# Design review: a minibinder for the RimP N-terminal domain

The starting design was an 88-residue minibinder against the ribosome maturation factor RimP N-terminal domain-containing protein from Mycoplasmopsis. RimP helps assemble the small ribosomal subunit. Everything here is computed, structures and outcomes alike: each verdict comes from a structure prediction model's score for the interface, and no assay was run.

Target sequence: MDYKKMLSDKFGDLILSAKQTNTFGKTLEVVVDFTDLKKVEEISKEISEFLDSQDWFSDEYFLEVLSKGEDIEISIQNISNYIGKDLKIFFAKSFEGNESIIAKLLDTNEEEIKVQWNKKGNIRKISLKKDAIQKIEKYIKF

Starting binder sequence: SKERLEAFMKVLRDEARRIIKEAGAKDVSVEVKPRGDSVIVFVAARFKNKEGRVAANRRVLEEFKKIAKEYDIDPRFRIYFASAPENQ

Predicted complex (target, then binder):
Amino acid sequence: MDYKKMLSDKFGDLILSAKQTNTFGKTLEVVVDFTDLKKVEEISKEISEFLDSQDWFSDEYFLEVLSKGEDIEISIQNISNYIGKDLKIFFAKSFEGNESIIAKLLDTNEEEIKVQWNKKGNIRKISLKKDAIQKIEKYIKF
Amino acid sequence: SKERLEAFMKVLRDEARRIIKEAGAKDVSVEVKPRGDSVIVFVAARFKNKEGRVAANRRVLEEFKKIAKEYDIDPRFRIYFASAPENQ
């Protein structure tokens, strides 16, 4: 079932993604194009009313509506889409005394990513093994 | 009964708010409305990270199931979670 298409037919471009997950059992996870919690809350109520009218949305479904800021974790398998972007990289074991670093993605292959890391003004281009990385997030500048 | 449903709704709201606040979330809002013989619950909050959000919301669901059993209410109630990141 194409959940994004069904929700976008009603709510338009506000729906950035929609997928079934098992986070809370059968869960519909929807990401919306808002950063403000009050707007996310408002649209979640509209989405809930629409879903309550849908035969396929059974009592066993849970709904999670997230702001676009919540969708920041990047699958390492999809990381090539982020070449040129700043990332926050979390290590399984501390890397040069850091649990995480902020670095620009330069390149990737099956085993490694190459990043540009500004270590206190010292610009370094380093390769990091994918198996040494715990998770990767989009770096959202505020 | 109507009285049992109203007591159930109050306990759900109070427990969900407590759990979400204990997780360190901000701007917490919990609404509970009647829906037939059960309820609809809206939980909205700002969380610091995904891990905290998932753990807190799972704990809310676990507690809701326990309370529903205590009140003899159908555990298939509707819950809607709305989340945004904590502003830094």

In the predicted complex, the binder's last strand lay along the target strand containing L63, V65 and S67, joined by backbone hydrogen bonds from I79, F81 and S83. Binder helix 2 covered target F24 and F62 with V54, N57, R58 and L61. At the other side, R35 and R78 faced the acidic target residues D52 and D59, while F42, A44 and A84 rested on the target helix that runs from L37 to D52.

## R35Q/R53K/R78G

The first variant changed three arginines. R35 formed a salt bridge with target D52; R53 bridged E64 and E70 and packed on L66; R78 bridged D52 and D59, packed on F57 and hydrogen-bonded to the backbone of S58.

It underperformed the parent sequence by a wide margin in silico, so the starting design stayed. K53 kept both salt bridges, Q35 had only slight contact with D52, and G78 had no steady contact. Losing the charged side chain at 78 is the likeliest reason, though the edits were not separated.

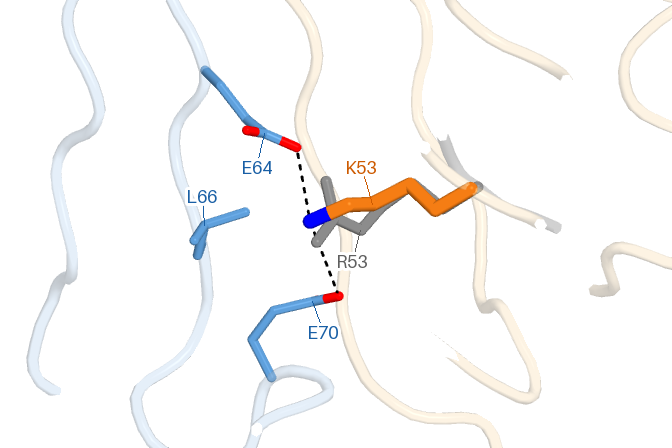
Close-up of R53K with target residues E64, L66 and E70; the old side chain is gray, the new one orange and the target blue. Each close-up shows one of several predicted models, with close polar atoms joined by dashes; the text follows the consensus of the predictions, so the two can differ.

## R78K

This single replacement returned to R78, with its salt bridges to target D52 and D59, in the starting design.

The score barely moved, and the parent sequence was kept. K78 held the salt bridge with D59 and the hydrogen bond to the backbone of S58, but lost the bridge to D52. Retaining a positive charge beside D59 probably explains the tolerance.

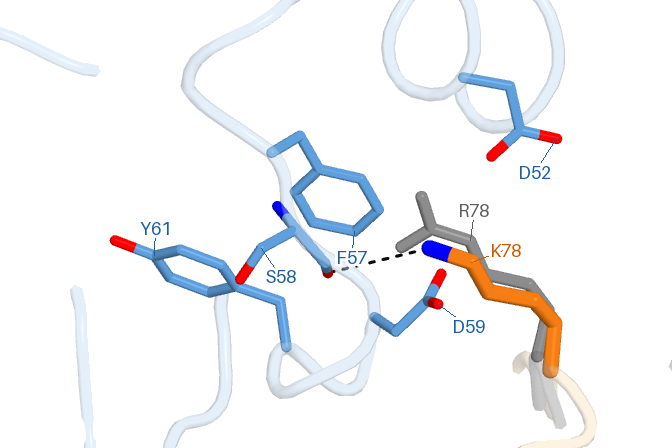
Close-up of R78K near target residues D52, F57, S58, D59 and Y61.

## R35K

Here R35, the salt-bridge partner of target D52, became a shorter side chain with the same charge.

The variant was neither superior nor inferior by the score, and it was not carried forward. K35 only grazed D52, which suggests that this one salt bridge mattered little in the starting design.

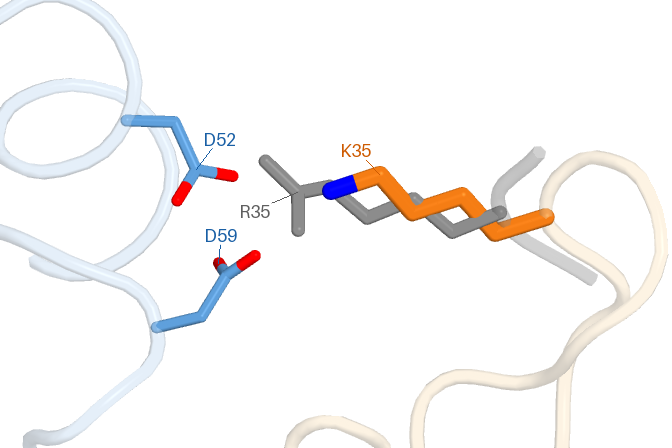
Close-up of R35K facing target residues D52 and D59.

## A45E/R76N/A82F

Of these three positions, A45 lightly touched target L37, R76 lightly touched D59, and A82 packed on V40.

Together the replacements were predicted to destabilize the complex, and the parent sequence stood. E45 and N76 gained nothing notable. F82 packed on E41, S44 and V65, but contacts elsewhere disappeared, including the hydrogen bond from S29 to E41 and the salt bridge from R46 to D36. The larger side chain at 82 may have disturbed its surroundings, but the trial cannot isolate it.

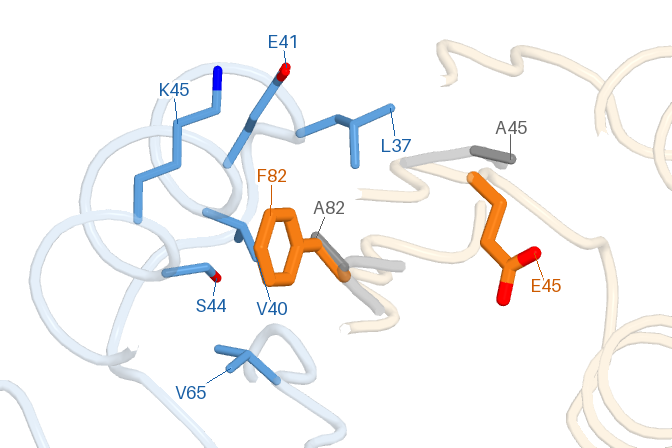
Close-up of A82F and A45E around target residues L37, V40, E41, S44, K45 and V65.

## A45D/R46K/A84G

A45 again had slight contact with target L37. R46 bridged D36 and packed on L37, and A84 also packed on L37.

This variant was inferior by the score, leaving the starting design in place. K46 lost the salt bridge and touched L37 and F142 only lightly. G84 gave up its side-chain packing, although its backbone hydrogen-bonded to S67. Less nonpolar cover over L37 is a plausible reason for the combined result.

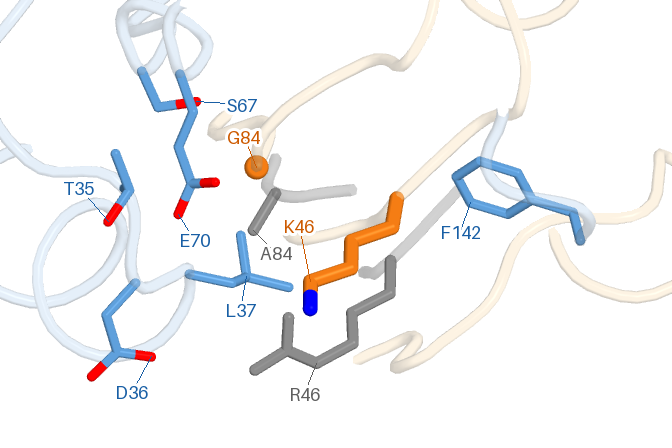
Close-up of A84G and R46K near target residues T35, D36, L37, S67, E70 and F142.

## F81L

F81 packed on target E64, while its backbone paired with L63 and V65. The replacement was a smaller, nonpolar side chain.

The outcome was a near tie, so the parent sequence remained unchanged. L81 kept the backbone pairing and packed on both F24 and E64. Its nonpolar character probably let it stand in for the aromatic ring here.

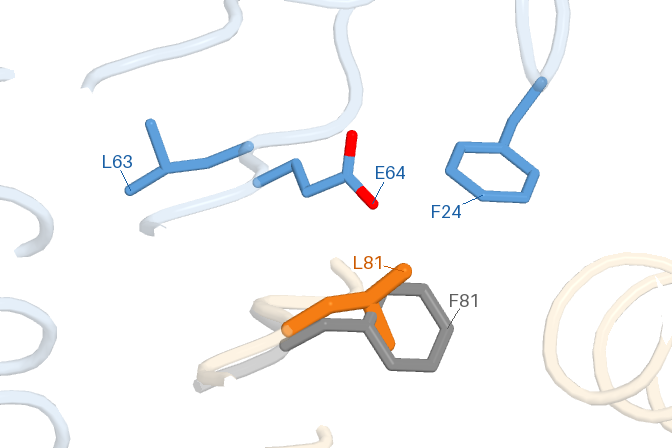
Close-up of F81L against target residues F24, L63 and E64.

## D27S/R35H/A44K

D27 lightly touched target L37, R35 bridged D52, and A44 packed on E41.

The variant underperformed heavily in silico and was set aside. K44 gained a salt bridge with E41 and packed on L37, yet H35 lost its bridge to D52 and R46 lost its bridge to D36. The contacts do not settle which replacement was responsible; the new salt bridge clearly did not rescue the set.

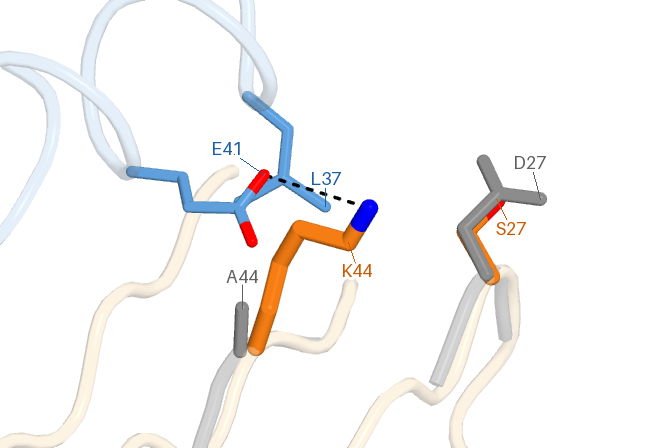
Close-up of A44K and D27S beside target residues L37 and E41.

## R35K/S38R/S83A

R35 bridged target D52, and S38 had no steady contact. S83 packed on E70 while its backbone paired with V65 and S67.

This combination outperformed the starting design in silico and became the new parent sequence. R38 formed a salt bridge with D59, as did the unchanged R76. A83 kept the backbone pairing, and K35 only grazed D52. Added positive charge facing D59 is the likeliest source of the gain, though the edits were not tested apart.

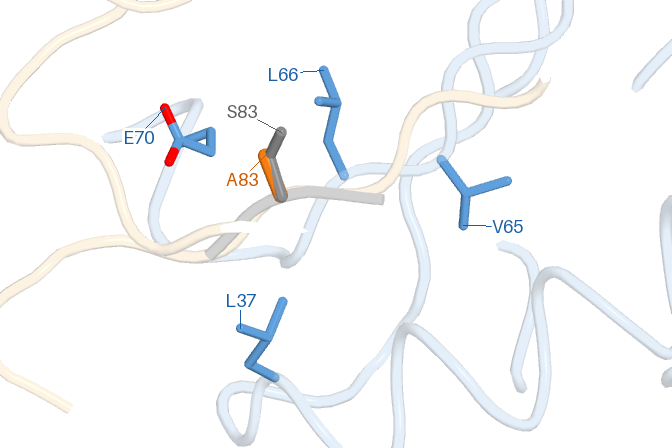
Close-up of S83A near target residues L37, V65, L66 and E70.

## D27E/S29N/Y80R

In the new parent, D27 and S29 made slight contact with target L37 and E41 respectively. Y80 packed on S48 and L63 and hydrogen-bonded to D52.

The score was essentially level, and none of the three was adopted. N29 hydrogen-bonded to E41, and R80 added a salt bridge with D52, but R46 and R76 lost theirs with D36 and D59. Those exchanges may have cancelled out.

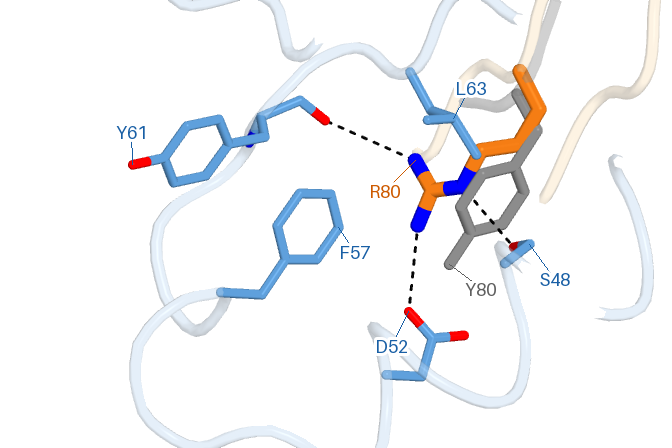
Close-up of Y80R with target residues S48, D52, F57, Y61 and L63.

## R53E/F77L/P85F

R53 bridged target E64 and E70 and packed on L66. F77 lightly touched D59, and P85 packed on G69 and E70.

The variant was predicted to stabilize the complex, and its edits joined the parent sequence. F85 packed on L66 and E70, and K50 newly bridged E29 and packed on L66. E53, however, sat near the like-charged E64, and L77 made no steady contact. The larger nonpolar surface at 85 probably helped, but no single edit can claim the gain.

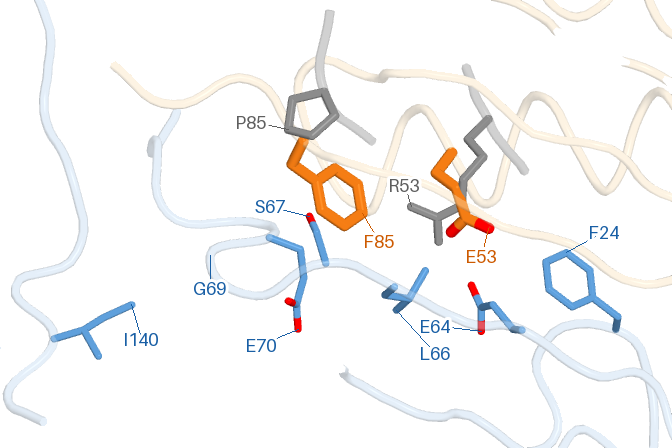
Close-up of P85F and R53E around target residues F24, E64, L66, S67, G69, E70 and I140.

## A45W/K50T/F81L

A45 had slight contact with target L37, K50 bridged E29 and packed on L66, and F81 packed on F24 and E64.

The variant was far inferior by the score, and the parent sequence held. W45 still only grazed L37, T50 traded its contacts for Y82, and L81 no longer packed on F24. Loss of the positive charge at 50 is one plausible cause, not an isolated one.

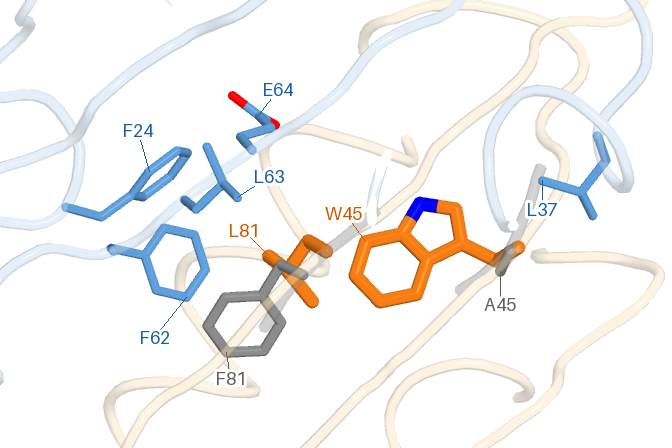
Close-up of F81L and A45W near target residues F24, L37, F62, L63 and E64.

## F42G

F42 packed on target K45. This replacement removed its side chain entirely.

On its own, it outperformed the parent sequence in silico and was carried forward. G42 had no steady contact, but Y80 now packed on S44 and K45 while losing its hydrogen bond to D52. Y80 may have made the bulk at 42 unnecessary.

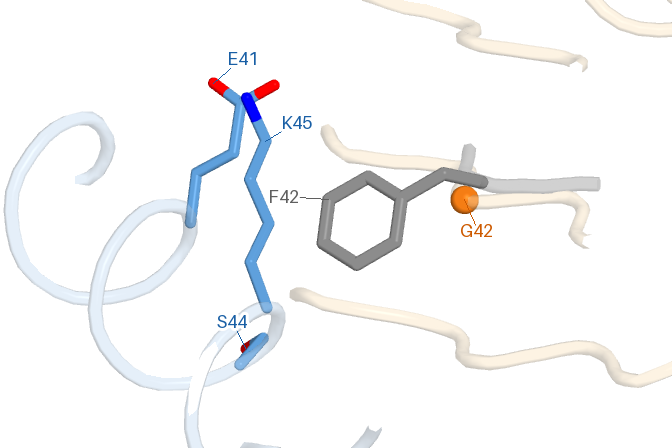
Close-up of F42G beside target residues E41, S44 and K45.

## K35R/N57E/N87A

K35 bridged target D52, N57 packed on F24, and N87 hydrogen-bonded to E70.

The set was predicted to destabilize the complex, so it was dropped. R35 bridged both E49 and D52, but E57 lay close to the like-charged E64, and A87 lost its hydrogen bond. Those two changes may have outweighed the extra salt bridge.

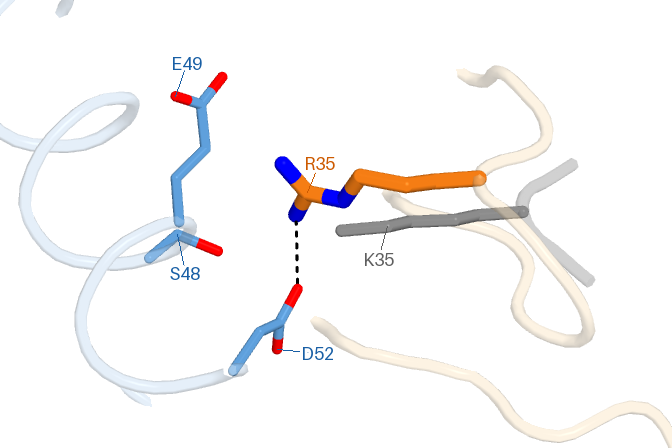
Close-up of K35R with target residues S48, E49 and D52.

## F81Q

F81 packed on target F24, with its backbone paired to L63 and V65. The single replacement was polar.

It was far inferior by the score, and F81 stayed. Q81 kept the backbone pairing but packed on F62 instead of F24. A polar side chain is probably a poor match for this aromatic patch.

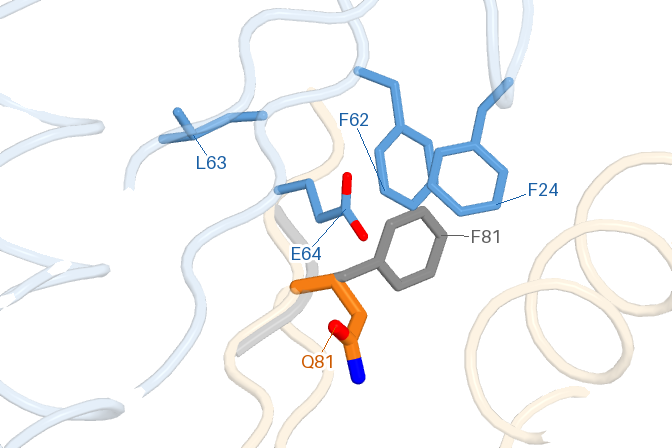
Close-up of F81Q near target residues F24, F62, L63 and E64.

## K35E/R38K/A83R

K35 bridged target D52, R38 bridged D52 and D59, and A83 paired through its backbone with V65 and S67.

The variant underperformed severely in silico, and the parent sequence was retained. The binder's predicted position shifted. E35 lost the bridge to D52, K38 kept only that to D52, and R83 lost the pairing with V65. Reversing the charge at 35 beside an acidic patch is a likely contributor.

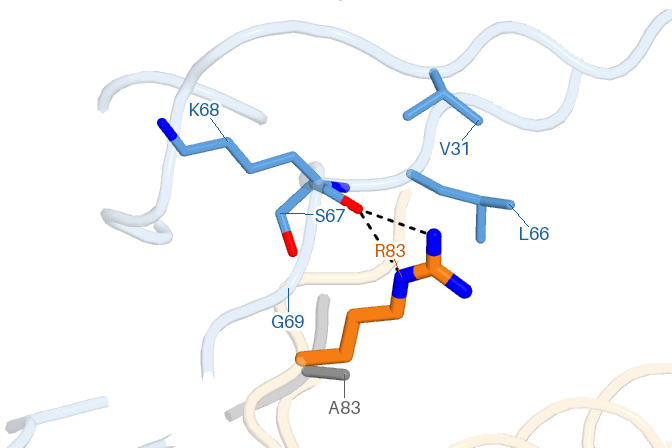
Close-up of A83R near target residues V31, L66, S67, K68 and G69, with the old binder laid onto the new pose.

## R38Y/R78Q/F81Y

R38 and R78 both bridged target D52 and D59, and F81 packed on F24.

Again the result was far inferior by the score, and the parent sequence stood. Y81 preserved the packing and backbone pairing. Y38 packed on D59 and Q78 hydrogen-bonded to D52, but neither carried a positive charge, which probably weakened the match to the acidic patch.

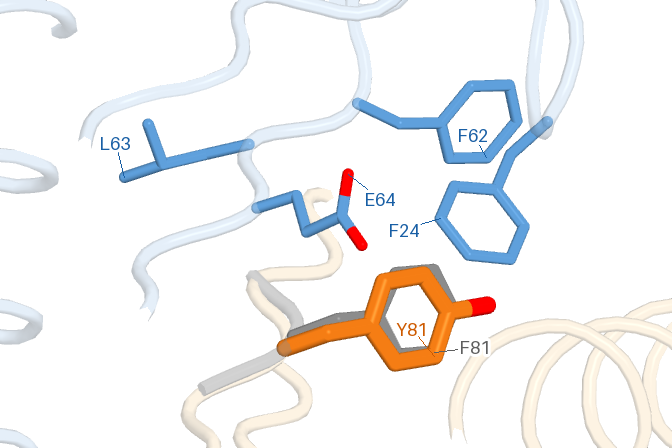
Close-up of F81Y near target residues F24, F62, L63 and E64.

## The resulting design

The best design carried R35K, S38R, F42G, R53E, F77L, S83A and P85F. It was far superior to the starting design by the score, with a confidently predicted interface.

Final binder sequence: SKERLEAFMKVLRDEARRIIKEAGAKDVSVEVKPKGDRVIVGVAARFKNKEGEVAANRRVLEEFKKIAKEYDIDPRLRIYFAAAFENQ

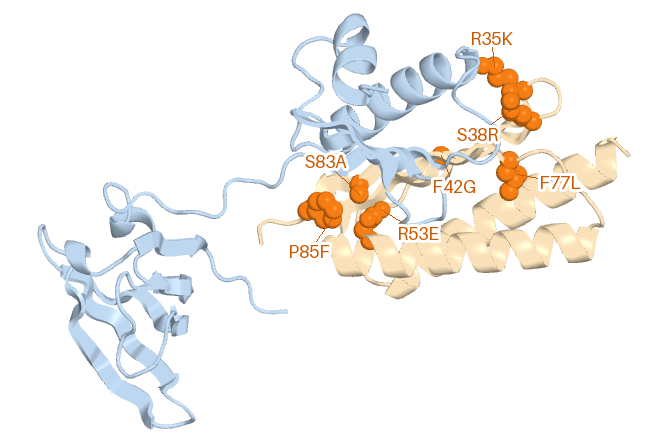
The whole final complex, with the target pale blue, the binder pale orange and the side chains that differ from the start shown as orange spheres.

## What this target wants from a binder

The predictions favor positive charge facing target D52 and D59. Position 78 tolerated lysine in place of arginine, while glycine and glutamine appeared only in sets that fared much worse. Arginine at 38 came in with a gain, though not alone. Position 35 accepted lysine; glutamine, histidine and glutamate all appeared in much poorer combinations.

Along the target's edge strand, they favor backbone pairing from 79, 81 and 83. Position 81 needs a nonpolar side chain toward F24: glutamine alone was strongly unfavorable, whereas leucine was neutral alone in the starting design. Small alanine at 83 and phenylalanine at 85 both arrived in improved combinations, so their individual worth is unproven. Lysine at 50, bridging E29, also looks worth keeping, with similar doubt.

Bulk at 42 is best avoided in this design, since glycine alone improved the prediction. Caution is also reasonable with a negative charge at 57, near E64, and with large side chains at 82. More contacts did not guarantee a better score: a new salt bridge at 44 came in a variant that fared far worse.